Interviewer: The target is a UspA domain-containing protein from Campylobacterota: MIEIYNDLQSNVLKFKLSGLITAEDYENTLIPAIKEKLKKHRKIRILYHVTKEFKSYQLKAVIDDAKAGLMFFNAWEKIAVVSDVEWIINGVKAFSFIIPAKVKVFSNNEIGNARKWLYQNNI

The starting design is a 77-residue minibinder: SAFEDFKEFAEEIKEEVKDNFSPKEIIELADFFDWLYDFFYDNREVIARRNPPGLLGVIRRYLSNLSAHLKIYAANQ

A model of the two together, with the target as the first chain:
């Protein structure tokens, strides 16, 4: 399941991932929310929260998530990835060289630091 | 380096496919690496200017080999 928390006062968009993440969750929830936010903002900031209730992705969802991250690569200002899942962390590190945005990884215990960093300007 | 990080991620994925992916899923993953091969070429000017010379060439060659490896692996299952 993907839950959306849209900060209407800023360019920040938050995603909370729990349980099984399907391609339909991605296509019906995550992508439309990004496109809608980009109607009002040239660049956006993302909180991508893989919660402790996260179980798995469908492979197609992983592929679609990676493609969207890369296809929108000029749309990102800052991405905070909150995850304790090692292969997600390593995937983010491996692909961060592509995106002209500030990308940081935080553990779930650091969610407060992730929010603080995400709202800071010029860092 | 970015290439070393990418290689480590690719090795994790190769281990994951052995026990957790069907042959069809392995082909989907290989097709994604083919898509990524083209993506790096199509966006090479933007990506290359932020990175050391030759990095994209090395990664693109690795992606081609990885895709071929996965397709062969899937065919032998």
């Amino acid at each position: 399941m993907i839950e959306i928390y849209n900060d209407l006062q800023s360019n920040v968009l938050k995603f909370k991932l729990s349980g099984l993440i399907t391609a339909e969750d991605y296509e019906n929830t995550l992508i439309p929310a990004i496109k809608e936010k980009l109607k009002k903002h040239r660049k956006i900031r993302i909180l991508y929260h893989v919660t402790k209730e996260f179980k798995s992705y469908q492979l197609k969802a992983v592929i679609d998530d990676a493609k969207a991250g890369l296809m929108f690569f000029n749309a990102w200002e800052k991405i905070a990835v909150v995850s304790d899942v090692e292969w997600i962390i390593n995937g983010v590190k491996a692909f961060s060289f592509i995106i002209p945005a500030k990308v940081k990884v935080f553990s779930n215990n650091e969610i407060g630091n992730a929010r603080k960093w995400l709202y800071q300007n010029n860092i | 380096s970015a290439f070393e990080d990418f290689k480590e991620f690719a090795e994790e994925i190769k281990e994951e496919v052995k026990d957790n992916f069907s042959p069809k899923e392995i082909i989907e993953l290989a097709d994604f690496f083919d898509w990524l091969y083209d993506f790096f070429y199509d966006n090479r000017e933007v990506i290359a200017r932020r990175n050391p010379p030759g990095l994209l060439g090395v990664i693109r060659r690795y992606l081609s080999n990885l895709s071929a490896h996965l397709k062969i692996y899937a065919a032998n299952q």

Where do they meet?

Designer: On a largely hydrophobic, helical surface. The binder's second helix lies along target L59, I63 and L70, while its first helix touches target A94, F95 and F97. Nothing here is measured; all structures and outcomes are computed. Each variant is built on the best design so far, the template, and compared with it.

Interviewer: Is the binder improved by F40Y+L56A?

Designer: It appears not; predicted binding worsens. Y40 keeps target F97 and I98 and adds F95, but A56 loses a faint touch on F97, and binder W35 and I47 also shed contacts. Either change could be responsible.

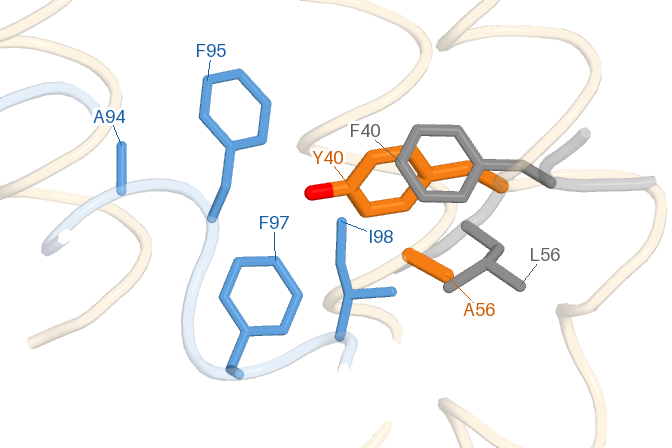
F40Y+L56A, with old side chains gray, new ones orange, and target A94, F95, F97 and I98 blue. Each close-up shows one of several predicted models, with close polar atoms joined by dashes; the description keeps to bonds found in a majority of the models.

Interviewer: How does F40Y+R50K alter the interaction?

Designer: The modelled interaction is diminished. K50 still rests on target P100 but lacks arginine's hydrogen bond to the I99 backbone, perhaps for want of reach. Y40 also loses target F97.

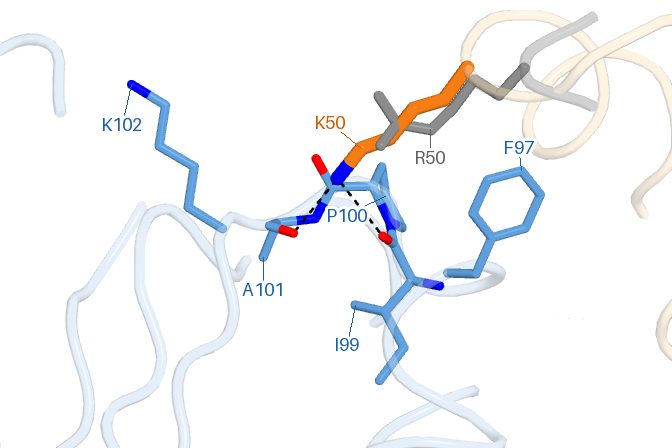
R50K beside target F97, I99 and P100.

Interviewer: Could E12R+W35F boost binding?

Designer: No, it is expected to reduce it. R12 trades a hydrogen bond to target N90 for a salt bridge with E86 and contact with W87. However, the smaller F35 loses tryptophan's hold on target K67, L70 and M71, which may outweigh that.

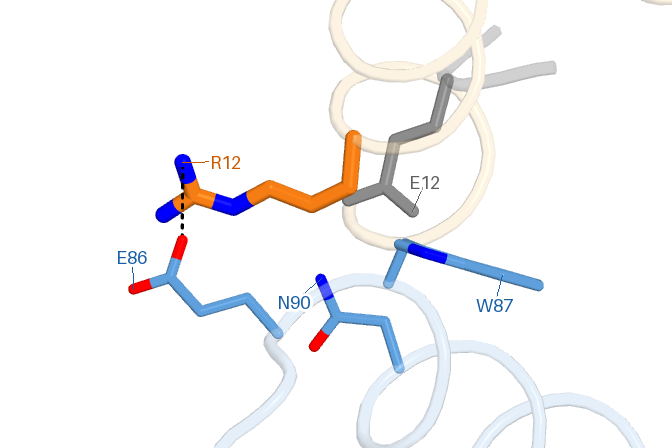
E12R beside target E86, W87 and N90.

Interviewer: Does E12Q+E28R represent an improvement?

Designer: No, predicted binding is neither better nor worse. Q12 preserves the hydrogen bond to target N90 and meets W87, while R28 leans more fully against target L59 and I63. The starting design remains the template.

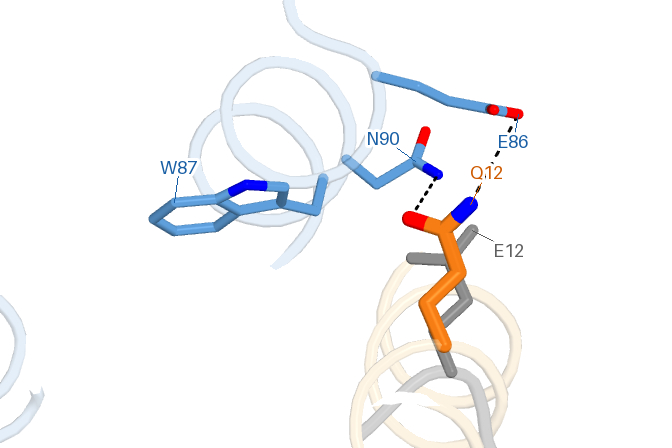
E12Q beside target E86, W87 and N90.

Interviewer: Is E25Q+V46E predicted to beat the template?

Designer: Yes, it is an improvement. Q25 touches target L59 as before. E46 keeps valine's contact with target F73, and its carboxylate accepts a hydrogen bond from N74, while binder F39 gains target I98. Neither change is isolated, and both carry forward.

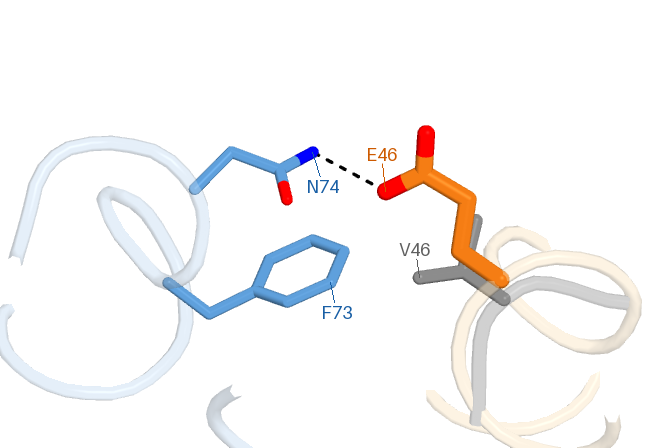
V46E beside target F73 and N74.

Interviewer: What does D5E+F9R do to binding?

Designer: It impairs it in the model. F9 covers target N90, G91, A94 and F95. R9 hydrogen-bonds to N90 but gives up G91 and F95, and its positive charge near target K93 is probably unfavorable. E5 only grazes K93.

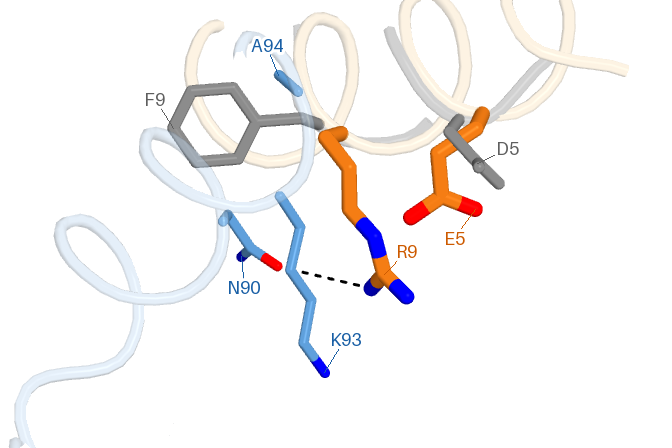
D5E+F9R near target N90, K93 and A94, with the old binder laid onto the new pose.

Interviewer: Is the binder improved by F9R+I27E?

Designer: Apparently not; computed binding worsens. R9 again leaves target G91 and F95 and approaches K93, while E27 makes no lasting contact. In both F9R variants, binder N51 loses its hydrogen bond to the target F97 backbone, so suspicion falls on the shared arginine.

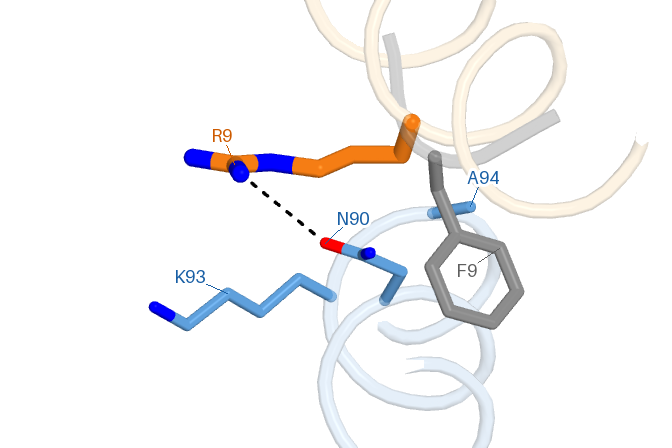
F9R near target N90, K93 and A94, with the old binder overlaid on the new pose.

Interviewer: How does F9A+L36Q alter the interaction?

Designer: It is predicted to be greatly diminished, and the binder cannot be placed reliably. In the template, F9 and L36 both meet target F95. Shrinking one and making the other polar plausibly strips that ring of its hydrophobic cover.

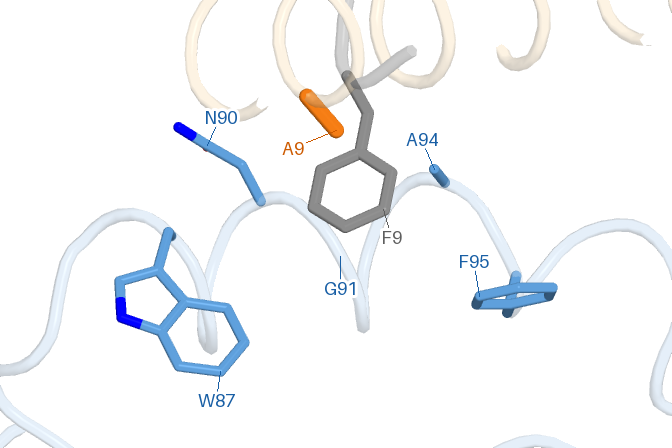
F9A with target W87, G91, A94 and F95.

Interviewer: Could Q25N+E46L boost binding?

Designer: No, the prediction is weaker binding. N25 still reaches target L59, though binder F21 no longer does. L46 stays against target F73 but cannot hydrogen-bond to N74, and a hydrophobic side chain may suit this partly polar loop poorly.

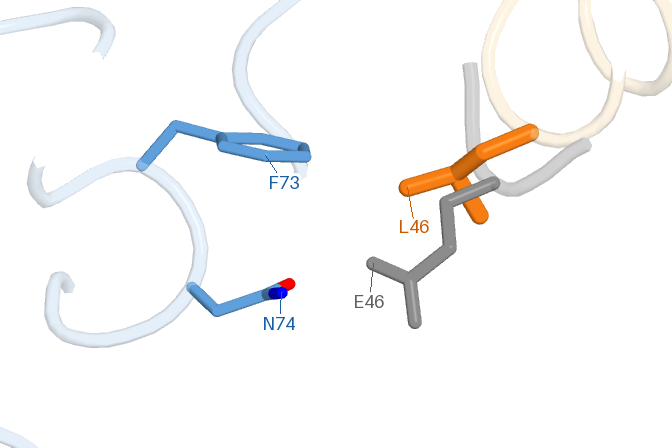
E46L beside target F73 and N74.

Interviewer: Does A2V+D5Y represent an improvement?

Designer: No, a predicted regression. V2 keeps target F97, and Y5 settles against target K93 and A94. Meanwhile binder F9 loses A94, and binder F39 and I47 lose target I98, so the added bulk may displace existing packing.

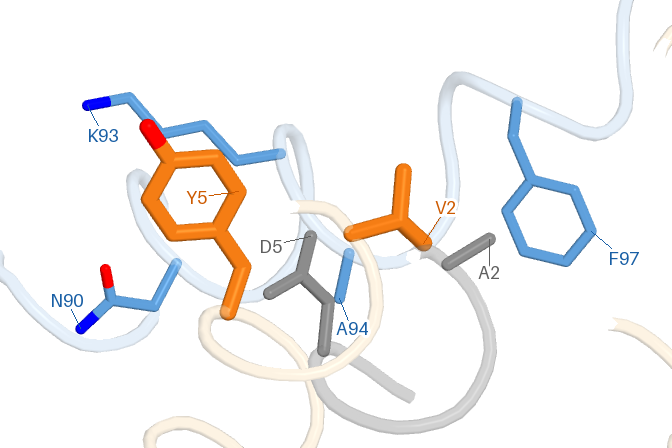
A2V+D5Y near target K93, A94 and F97.

Interviewer: Is N51L+H69F predicted to improve on the template?

Designer: No, it is a step backward. L51 touches target F97, but its side chain cannot bond to that backbone as asparagine does. Binder R50 takes up such a bond, yet binder F40 and L55 lose F97. Position 69 has no stable target contact before or after.

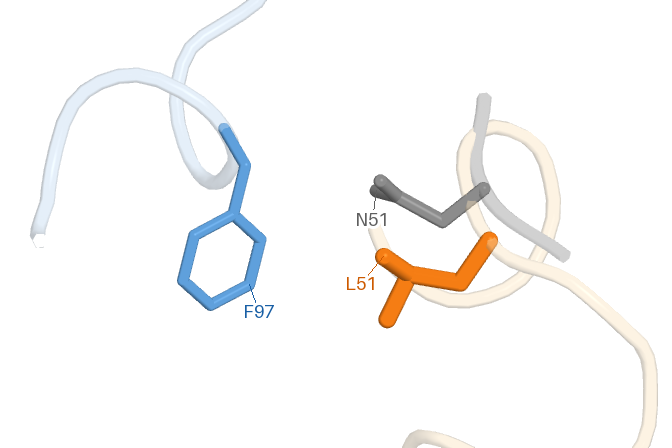
N51L beside target F97.

Interviewer: What does E28Q+R50K do to binding?

Designer: It severely impairs modelled binding. Q28 only brushes target I63, where E28 sits firmly. K50 retains target P100 but loses arginine's backbone hydrogen bond, made to target I98 in this template. Lysine keeps the charge, so charge alone seems insufficient.

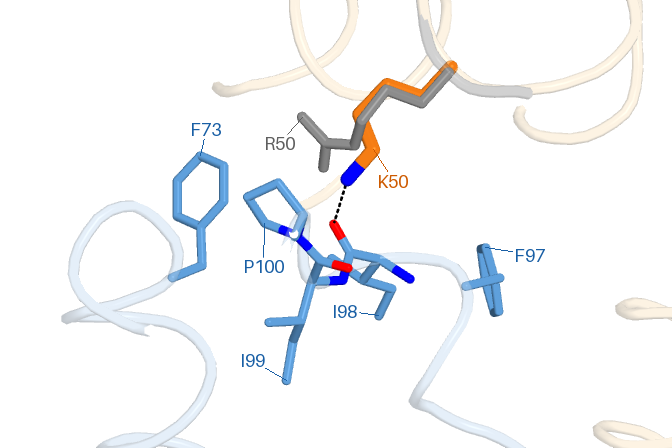
R50K among target F73, I98, I99 and P100.

Interviewer: Is the binder improved by W35F+R50Y?

Designer: It appears not; predicted binding worsens. F35 holds target K67 but loses L70, again suggesting that tryptophan's broader ring fits better. Y50 keeps neither the bond to target I98 nor the contact with P100.

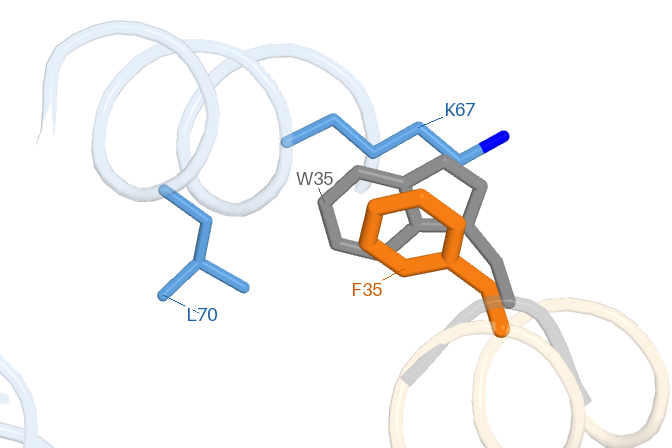
W35F beside target K67 and L70.

Interviewer: How does F33L+Y73F alter the interaction?

Designer: The computed interaction is enhanced. Neither binder position steadily touches the target before or after, so the contacts don't explain why. Both changes join the template.

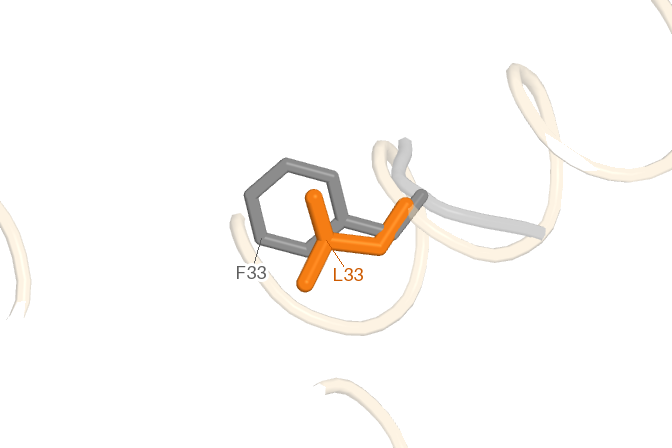
F33L, with no target residue close enough to draw.

Interviewer: Could H69F+N76H boost binding?

Designer: Yes, the predicted boost is large. The pose shifts and both positions, previously out of contact, engage: F69 nestles among target V62, W87, G91 and F95, and H76 lies against W87. Binder A2, F6 and F9 give up contacts.

Phenylalanine plausibly suits that hydrophobic patch, but H69F does not reach it when paired with N51L, so it cannot take sole credit. Both changes carry forward.

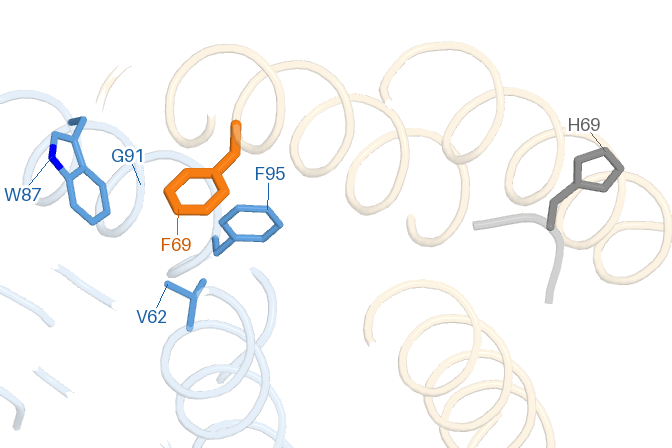
H69F among target V62, W87, G91 and F95, with the old binder laid onto the new pose.

Interviewer: Does E28K+E46L represent an improvement?

Designer: No, a large predicted regression, with no dependable placement of the binder. The template's E28 now adjoins target K60, which lysine might repel, and leucine removes the acidic group beside target N74.

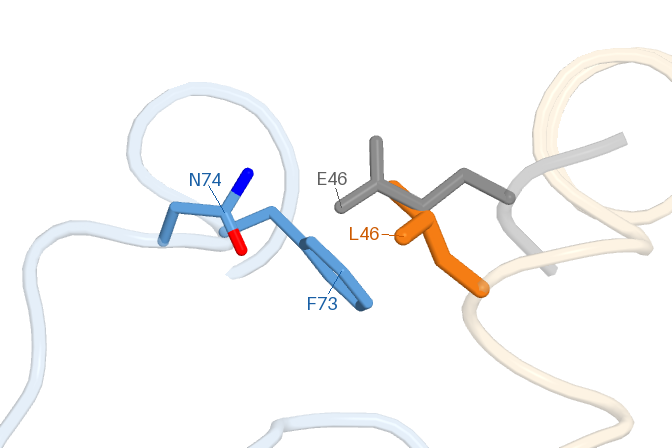
E46L with target F73 and N74.

Interviewer: Is E28Q+E46D predicted to beat the template?

Designer: No, they are roughly equal, so the template stays. Q28 still meets target K60. The shorter D46 loses target F73 and N74 at no evident cost, suggesting those contacts are dispensable in this pose.

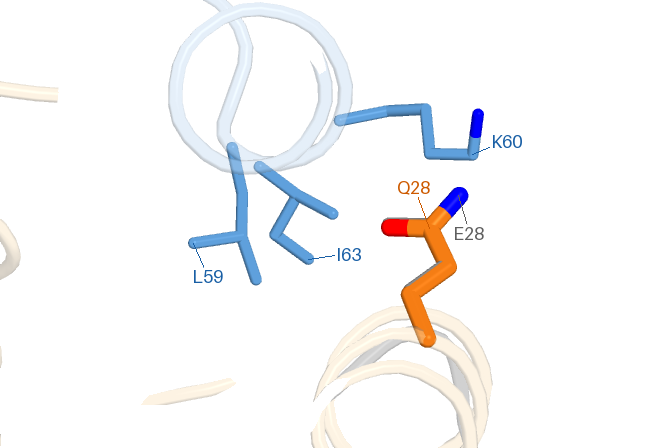
E28Q beside target L59, K60 and I63.

Interviewer: What does Q25F+R50L do to binding?

Designer: It is expected to impair it badly. F25 keeps target L59 and adds I63. L50 retains target P100 but loses F73 and the hydrogen bond arginine now makes to N74, which is the likelier cause.

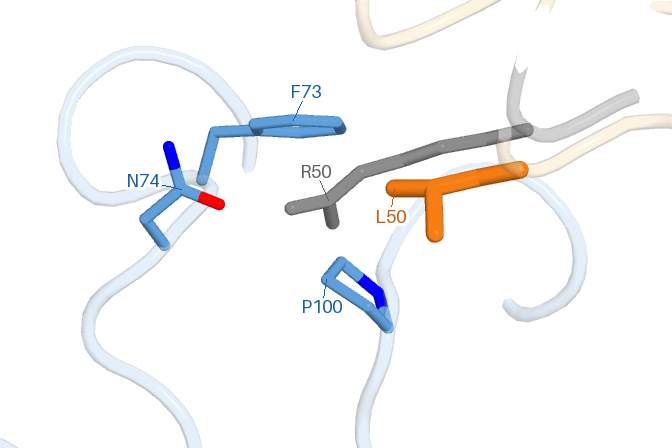
R50L beside target F73, N74 and P100.

Interviewer: Is the binder improved by R50F+N51S?

Designer: It appears not; predicted binding is far worse. F50 spreads over target F73, I98, I99 and P100 but cannot bond to N74, and S51 loses a light touch on target F97. The pose shifts, parting binder E28 from target K60 and binder R61 from F97. Extra packing apparently cannot replace arginine's polar reach.

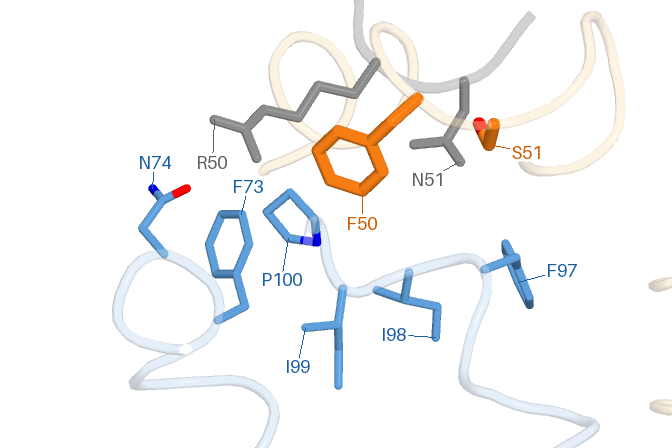
R50F+N51S near target F73, N74, F97 and P100, with the old and new side chains drawn.

Interviewer: Which design is best overall?

Designer: The one carrying E25Q+F33L+V46E+H69F+Y73F+N76H, predicted to bind far better than the start, with a confidently modelled interface: SAFEDFKEFAEEIKEEVKDNFSPKQIIELADFLDWLYDFFYDNREEIARRNPPGLLGVIRRYLSNLSAFLKIFAAHQ

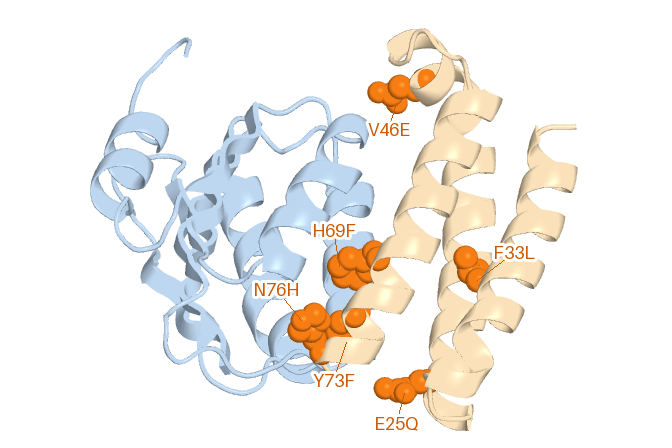
The final complex, with the target pale blue, the binder pale orange and side chains that differ from the start as orange spheres.

Interviewer: What does this target want from a binder?

Designer: The predictions favor broad aromatic cover from two helices. On the binder's third helix, Y62 meets target F95, F97 and I98, while binder F69, F73 and H76 gather around target W87. On the second, F32, W35, F39 and F40 cover target I63, K67, L70 and I98, with tryptophan preferred at 35.

At the edges they favor polar binder residues: arginine at 50, which both packs and hydrogen-bonds, an acidic residue at 46, and glutamate or glutamine at 28.

Because the changes come in pairs, the warnings are inferences. Avoid replacing binder R50, putting leucine at 46 or tyrosine at 40, placing positive charge beside target K60 or K93, and removing the hydrophobic cover from target F95.